Engineer: The target is the HTH-type transcriptional regulator SinR from Burkholderiaceae, possibly just one domain of it: MAQVCRVLGDNVKALRLVQGLSQEALALEAGLDRTYISQIERGVSNPSVLVLLKIAAVLKAEVSDLFIKKK

The starting design is an 85-residue minibinder: MSERERKLKALKKYSREKIEEYEEKFEEAVEAGDSEGLEELLDALDYEMDFMVDGFREFRGDEEQKKLIFKASKLQDYYEDELNA

This is the structural model for those sequences.
């Protein structure tokens, strides 16, 4: 459970930084709070599929990309 | 030198200095066993990184600023693991 949220958070942060987006910019475009983005990236939030779809759209990625494990 | 070049130089200087500052603060918090302090530092670094990233958007293509941003990200990752250890 916590491991999955950590993998999600790591991928959101990595993809966000590749896109050159601050947490505030990602939150604004996804219609979410910056604090919520921070919680997701730190792996302490378990967002719904609808939230993940919004985030993935902004990141120009598929929801499945958010759960790819990296070594 | 142009205003753009001056702003980029200042951004990189700020970014380097903040990374060094946080490296020291993180080490001190871990040595003291200050988990609450470590949490606060991680949250604070998120805001500093927003500043670094927002500045980088104005100067896309600068490899040093990009490396500094990812260096700060790796620092966050390392100490997030320490917090959860």

Where does it sit?

Analyst: Its second and third helices meet the target's helical Arg6, Lys13, Leu17, Gln23, Arg34, Ser38 and Arg42, and the loop from Gly20 to Ser22. Every structure and outcome here is computed, and none has been measured.

Engineer: The binder's Val53 rests against that target loop. What happens to binding with Val53Phe?

Analyst: It probably deteriorates sharply, and no reliable pose emerges. The ring may be too bulky to lie against the loop.

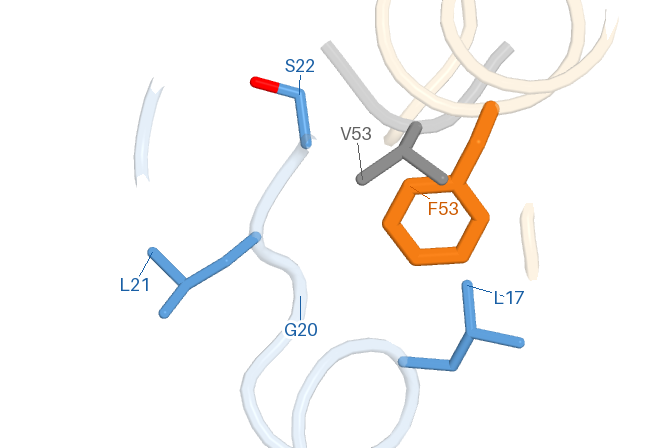
Val53Phe beside target Leu17, Gly20, Leu21 and Ser22, with the old side chain gray, the new one orange and target residues blue. These views use one predicted model apiece and draw its polar contacts as dashes; the text counts only contacts that most of the models share.

Engineer: Asp50 lies against the target's Ser22 and Gln23, hydrogen-bonds to the backbone of Gln23 and Glu24, and salt-bridges Arg34. Following Asp50Glu, how does the binder compare?

Analyst: It is predicted to bind far worse, with no dependable placement. The charge is unchanged, so the extra carbon likely pushes the carboxylate out of register with those backbone groups.

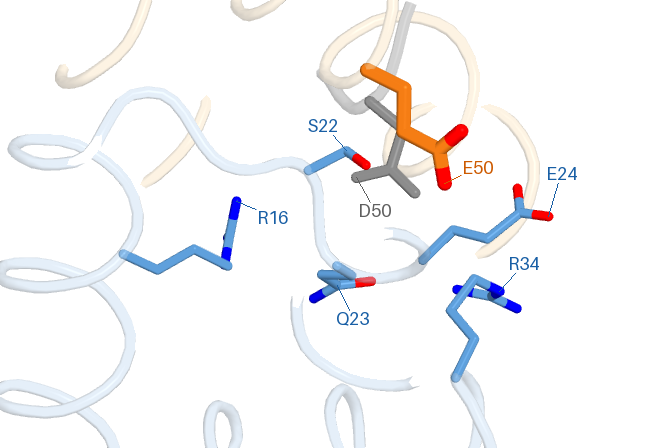
Asp50Glu with target Ser22, Gln23, Glu24 and Arg34.

Engineer: Do Glu39Asp, Asp50Leu and Glu80Tyr together improve or spoil binding? Both glutamates pair with target Arg42, Glu80 also touches Arg6, and Asp50 holds that backbone network.

Analyst: They spoil it badly in the prediction, leaving the pose uncertain. Leucine cannot make Asp50's side-chain hydrogen bonds, a plausible cause, though no swap is isolated.

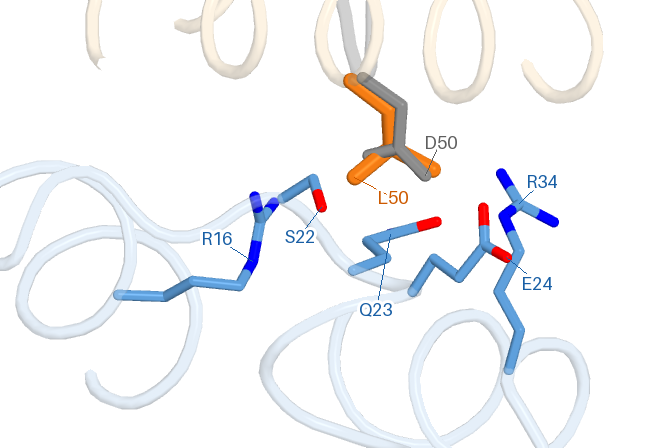
Asp50Leu, overlaid on the earlier pose, near target Ser22, Gln23, Glu24 and Arg34.

Engineer: How do Arg57His, Ile69Lys and Leu83Tyr look? Arg57 grazes the target's loop, Ile69 packs against its Leu17, and Leu83 brushes its Arg42.

Analyst: Poor: modelled binding collapses, with no credible pose. A charge beside hydrophobic Leu17 may be costly, but any of the three could contribute.

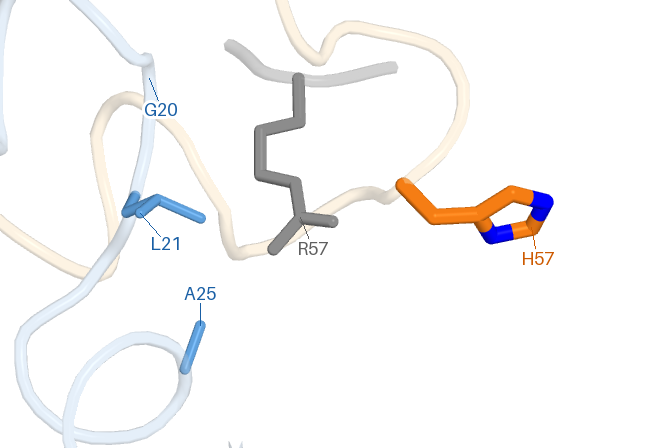
Arg57His, overlaid on the earlier pose, near target Gly20, Leu21 and Ala25.

Engineer: Met1 has no lasting contact with the target. What happens with Met1Ser?

Analyst: Binding probably improves, and this becomes the incumbent, the best design so far. Ser1 makes no steady contact either, so the contacts don't explain the gain.

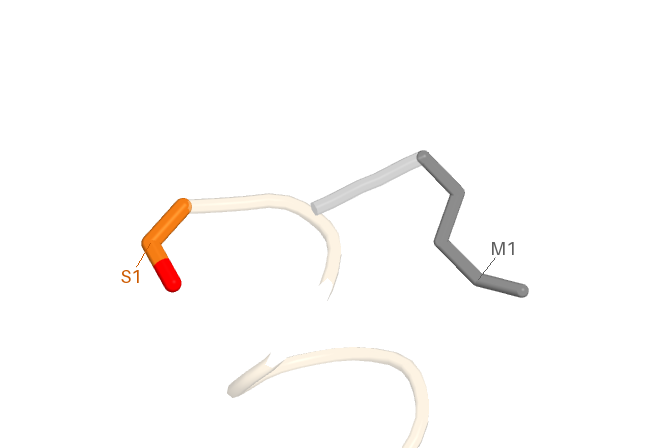
Met1Ser, with the old binder overlaid on the new pose and no target residue near enough to draw.

Engineer: Asp46 hydrogen-bonds to target Gln23 and Ser38, Ser73 to Lys13, and Glu80 lies against Arg6 and pairs with Arg42. How does the binder compare after Asp46Glu, Ser73Arg and Glu80Asp?

Analyst: It is expected to bind far worse, without a settled pose. Both acids change reach and arginine brings positive charge toward target Lys13; any of these might be responsible.

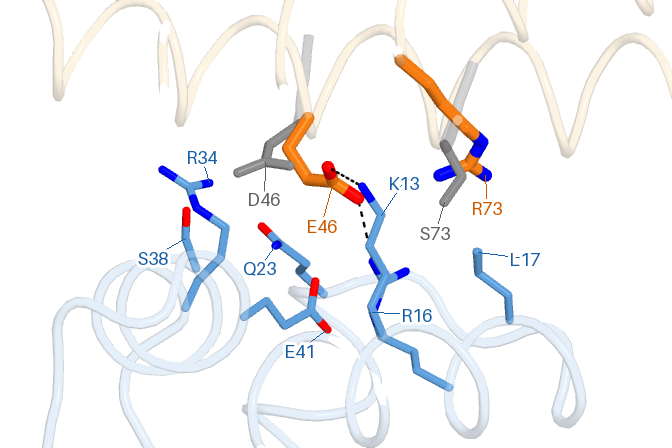
Asp46Glu and Ser73Arg with target Lys13, Gln23, Ser38 and Glu41.

Engineer: Do Asp43Tyr, Tyr47Gln and Arg57His help or hurt? Asp43 skims target Ser38, Tyr47 packs and hydrogen-bonds with Arg34, and Arg57 bonds to Gly20's backbone.

Analyst: They hurt predicted binding severely, and no trustworthy pose remains. Losing the ring against target Arg34 is one possible reason among several.

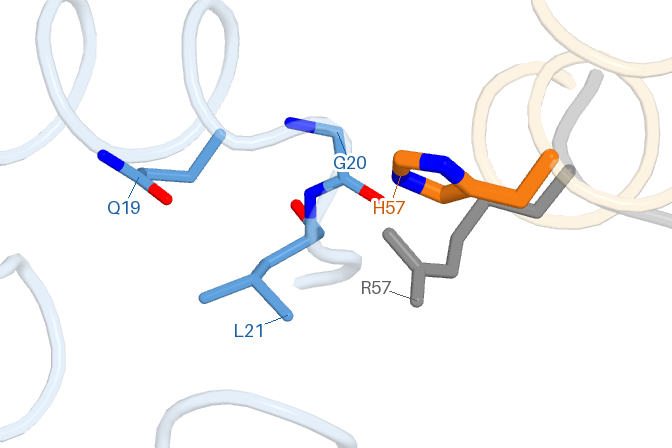
Arg57His, overlaid on the earlier pose, near target Gln19, Gly20 and Leu21.

Engineer: Asp77 salt-bridges target Lys13 but sits near the like-charged Asp10. How does Asp77Ser look?

Analyst: Unfavorable: computed binding declines. Ser77 has only a backbone hydrogen bond to target Arg6. The salt bridge seems worth more than relief from the repulsion.

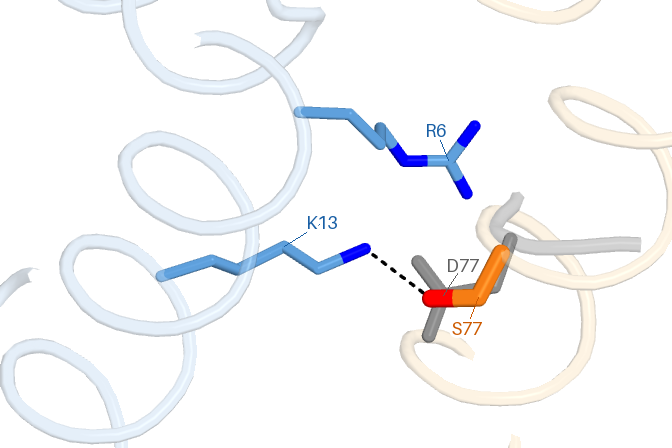
Asp77Ser with target Arg6 and Lys13.

Engineer: The binder's Leu42 just brushes the target's Arg42. What happens with Leu42Phe?

Analyst: Binding probably deteriorates. Phe42 adds no contact, while Asp50 loses its salt bridge to target Arg34 and Asp46 no longer lies near target Glu41. The larger ring may shift how the helix sits.

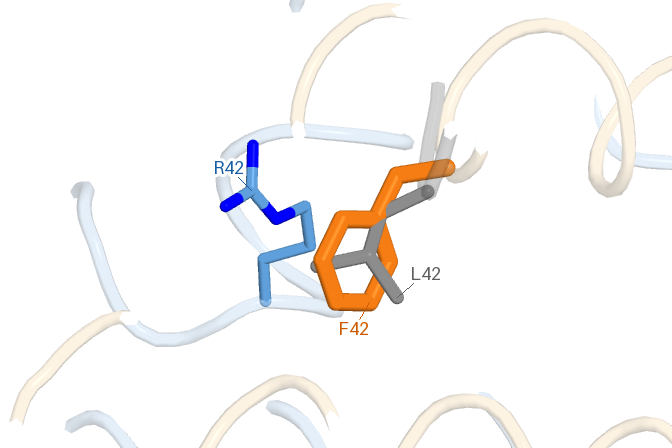
Leu42Phe beside target Arg42.

Engineer: Asp54 hydrogen-bonds to target Ser22. How does Asp54Asn compare with the incumbent?

Analyst: It is predicted to bind worse. The hydrogen bond survives, but Met49 stops packing against target Leu17. A neutral amide may anchor the helix less firmly than a carboxylate.

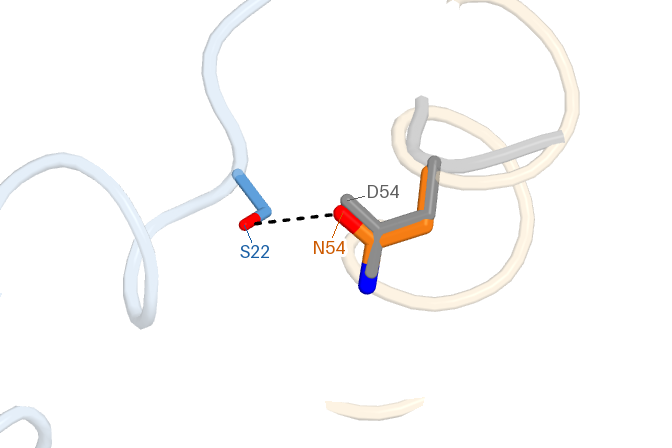
Asp54Asn beside target Ser22.

Engineer: Do Val53Thr, Gln76Trp and Glu80Asp improve or spoil binding? Val53 covers the target's loop, Gln76 hydrogen-bonds to its Lys13, and Glu80 contacts its Arg6 and Arg42.

Analyst: They spoil modelled binding badly, with no convincing pose. Polarity at the loop, bulk beside Lys13 and a shorter acid are all candidate causes.

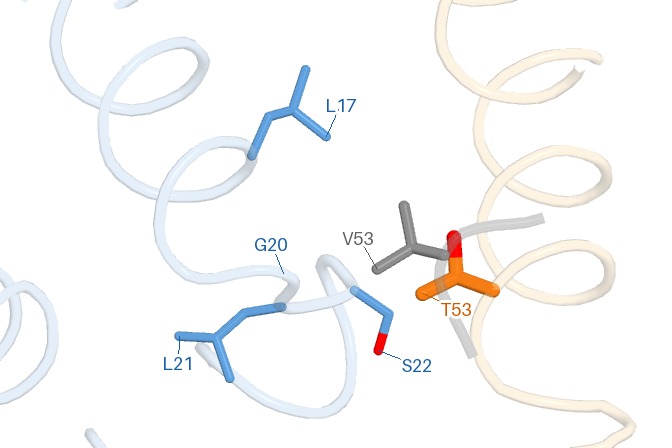
Val53Thr with target Leu17, Gly20, Leu21 and Ser22.

Engineer: How do Leu42Ile, Phe56Asn and Lys66Gln look? Leu42 grazes target Arg42, and the other two have no steady target contact.

Analyst: Promising: predicted binding improves, and all three enter the incumbent. Ile42 still grazes that arginine, Asn56 stays out of contact, and Gln66 hydrogen-bonds to target Leu17's backbone. That bond may help, though the swaps share the credit. The gain comes despite losing Ser73's backbone bond to target Lys13 and Glu80's packing against Arg6; Asp77 also no longer sits near target Asp10.

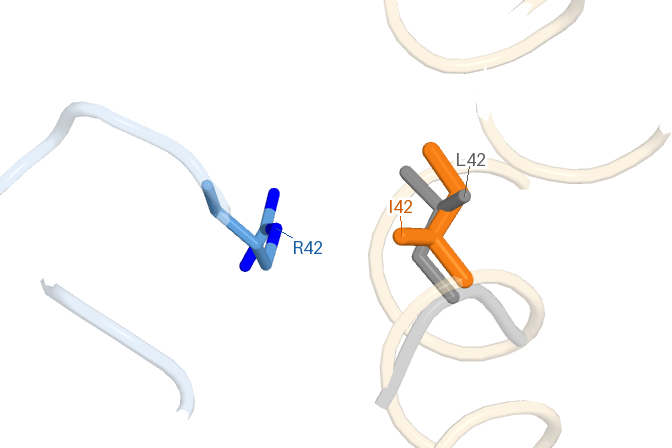
Leu42Ile beside target Arg42.

Engineer: Met49 packs against target Leu17. What happens with Met49Val?

Analyst: Binding probably deteriorates. Val49 hardly reaches the leucine, so the shorter side chain likely gives up useful hydrophobic contact.

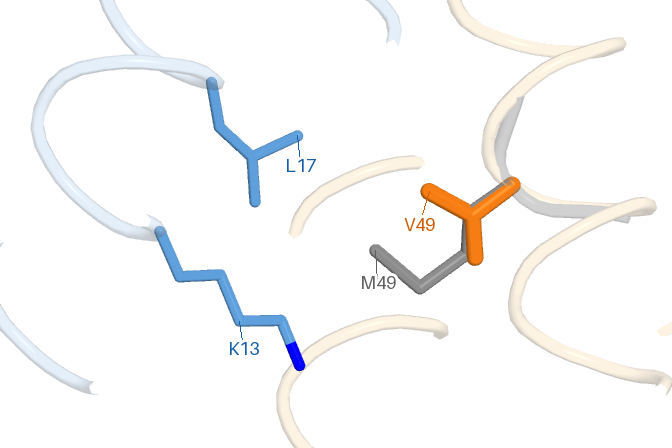
Met49Val with target Lys13 and Leu17.

Engineer: Val53 still rests on the target's Gly20, Leu21 and Ser22. How does Val53Phe compare on this incumbent?

Analyst: Predicted binding is again far worse, with no reliable pose. The repeat supports the idea that there is little room here.

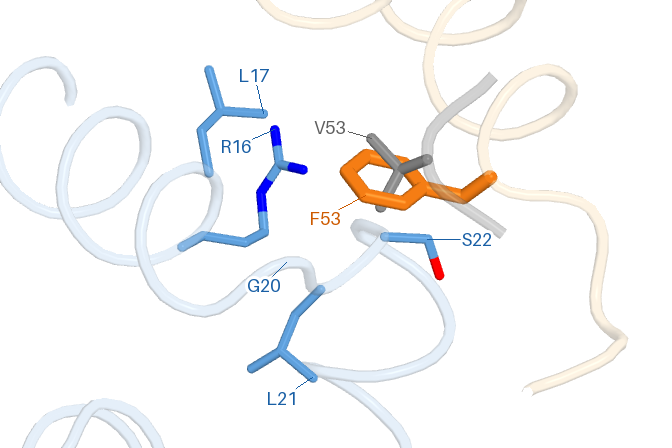
Val53Phe with target Arg16, Leu17, Gly20, Leu21 and Ser22.

Engineer: Do Glu39Leu, Met49His and Ser73Ala help or hurt? Glu39 packs and pairs with target Arg42, Met49 meets Leu17, and Ser73 hydrogen-bonds to Lys13.

Analyst: They hurt computed binding heavily, leaving the placement unresolved. An acid and a hydroxyl disappear while a hydrophobic contact turns polar, and their effects cannot be separated.

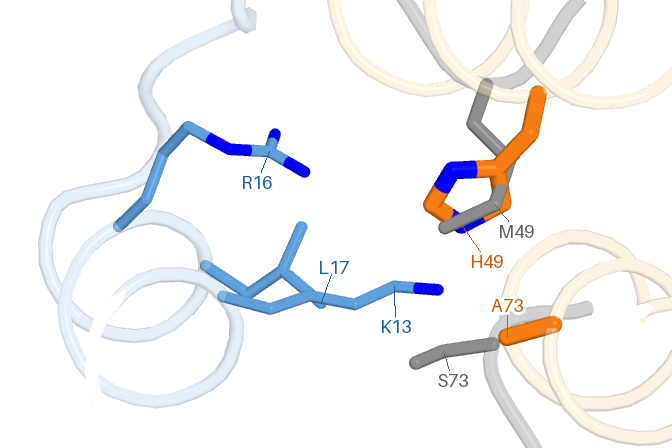
Met49His and Ser73Ala with target Lys13, Arg16 and Leu17.

Engineer: Glu39 lies against target Arg42 and salt-bridges it. How does Glu39Asp look alone?

Analyst: Promising: modelled binding improves, making this the incumbent. Asp39 keeps the salt bridge without the packing, and perhaps the shorter acid pays less to be held still. Its earlier appearance with Asp50Leu and Glu80Tyr shows how a group can hide a useful swap.

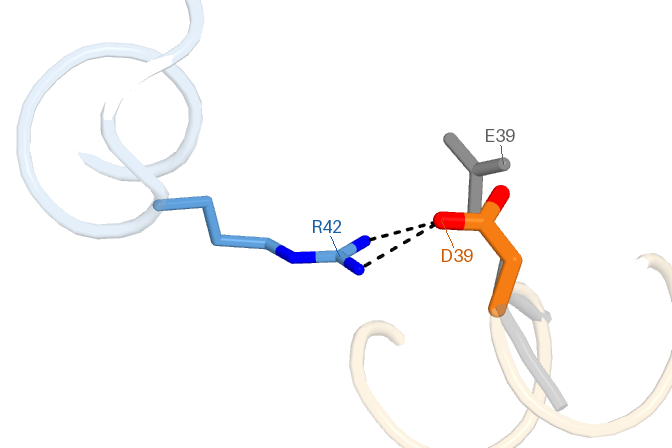
Glu39Asp beside target Arg42.

Engineer: Met49 packs against target Leu17, Phe70 skims Leu17 and Val18, and Glu80 salt-bridges Arg42. What happens with Met49Ile, Phe70Tyr and Glu80Gln?

Analyst: Binding probably stays level, so the incumbent stands. Ile49 only grazes target Leu17, but Tyr70 packs against it, and Gln80 packs and hydrogen-bonds with Arg42. Arg57 gains a bond to target Gly20's backbone, while Asp43 loses its salt bridge to Arg42. Gains and losses may cancel.

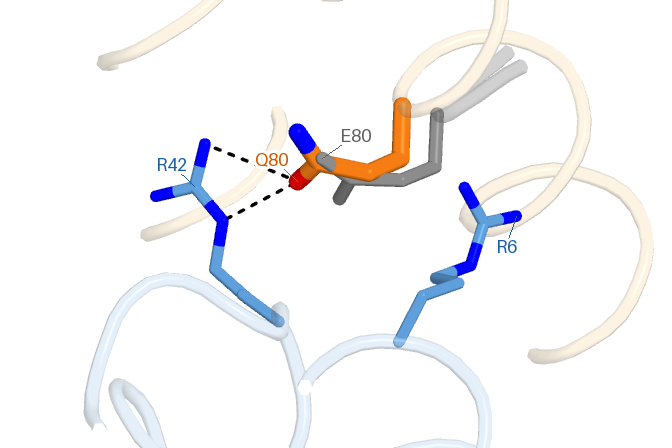
Glu80Gln with target Arg6 and Arg42.

Engineer: Asp43 pairs with target Arg42, Tyr47 packs and hydrogen-bonds with Arg34, and Met49 meets Leu17. How does the binder compare after Asp43Thr, Tyr47Phe and Met49Arg?

Analyst: It is expected to bind far worse, with no secure pose. Two polar contacts are removed and a positive charge lands near the target's leucine and basic residues; any of these could matter.

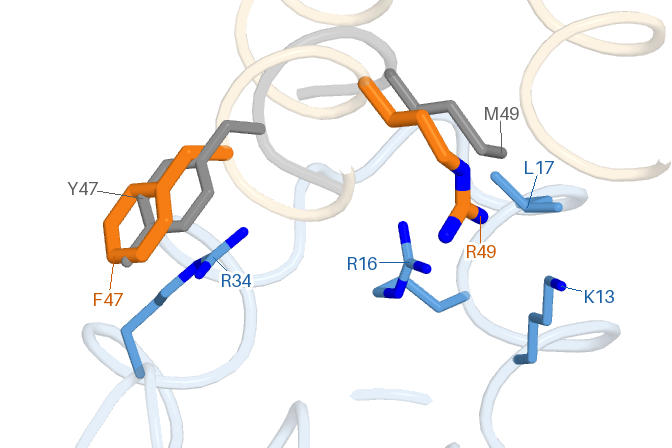
Met49Arg and Tyr47Phe with target Lys13, Arg16, Leu17 and Arg34.

Engineer: Which design comes out best overall?

Analyst: The one carrying Met1Ser, Glu39Asp, Leu42Ile, Phe56Asn and Lys66Gln. It is predicted to bind far better than the start, with a confidently modelled interface: SSERERKLKALKKYSREKIEEYEEKFEEAVEAGDSEGLDELIDALDYEMDFMVDGNREFRGDEEQQKLIFKASKLQDYYEDELNA

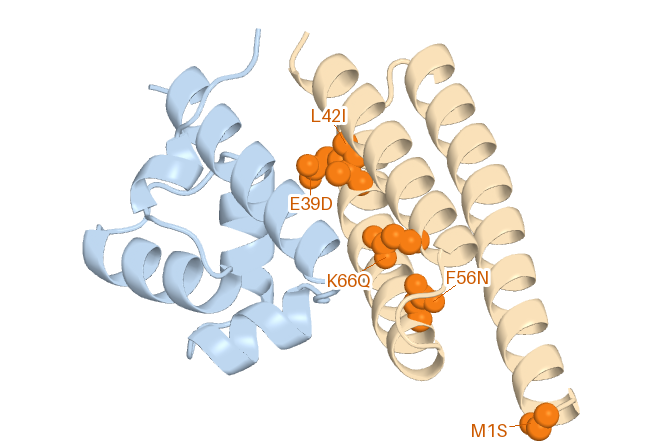
The final complex, with the target pale blue, the binder pale orange and side chains that differ from the start as orange spheres.

Engineer: So what does this target want from a binder?

Analyst: The predictions favor acids facing its basic residues: binder Asp39, Asp43 and Glu80 at target Arg42, Asp77 at Lys13, and Asp81 at Arg6. Around the target's loop they favor short side chains, with Asp50 bonding to the backbone and Arg34, Asp54 bonding to Ser22, and compact Val53 packing against it. Target Leu17 appears to want a hydrophobic partner with reach, such as Met49.

The best design also hydrogen-bonds through Asp46 to target Gln23 and Ser38, Tyr47 to Arg34, Gln66 to Leu17's backbone, and Ser73 and Gln76 to Lys13, though none of these positions is tested alone.

The predictions argue against phenylalanine at binder positions 42 and 53, lengthening Asp50, shortening Met49 without compensation, and removing the charge from Asp54 or Asp77. Positive charges near target Lys13 and Leu17 also look risky, but that evidence comes only from combined swaps.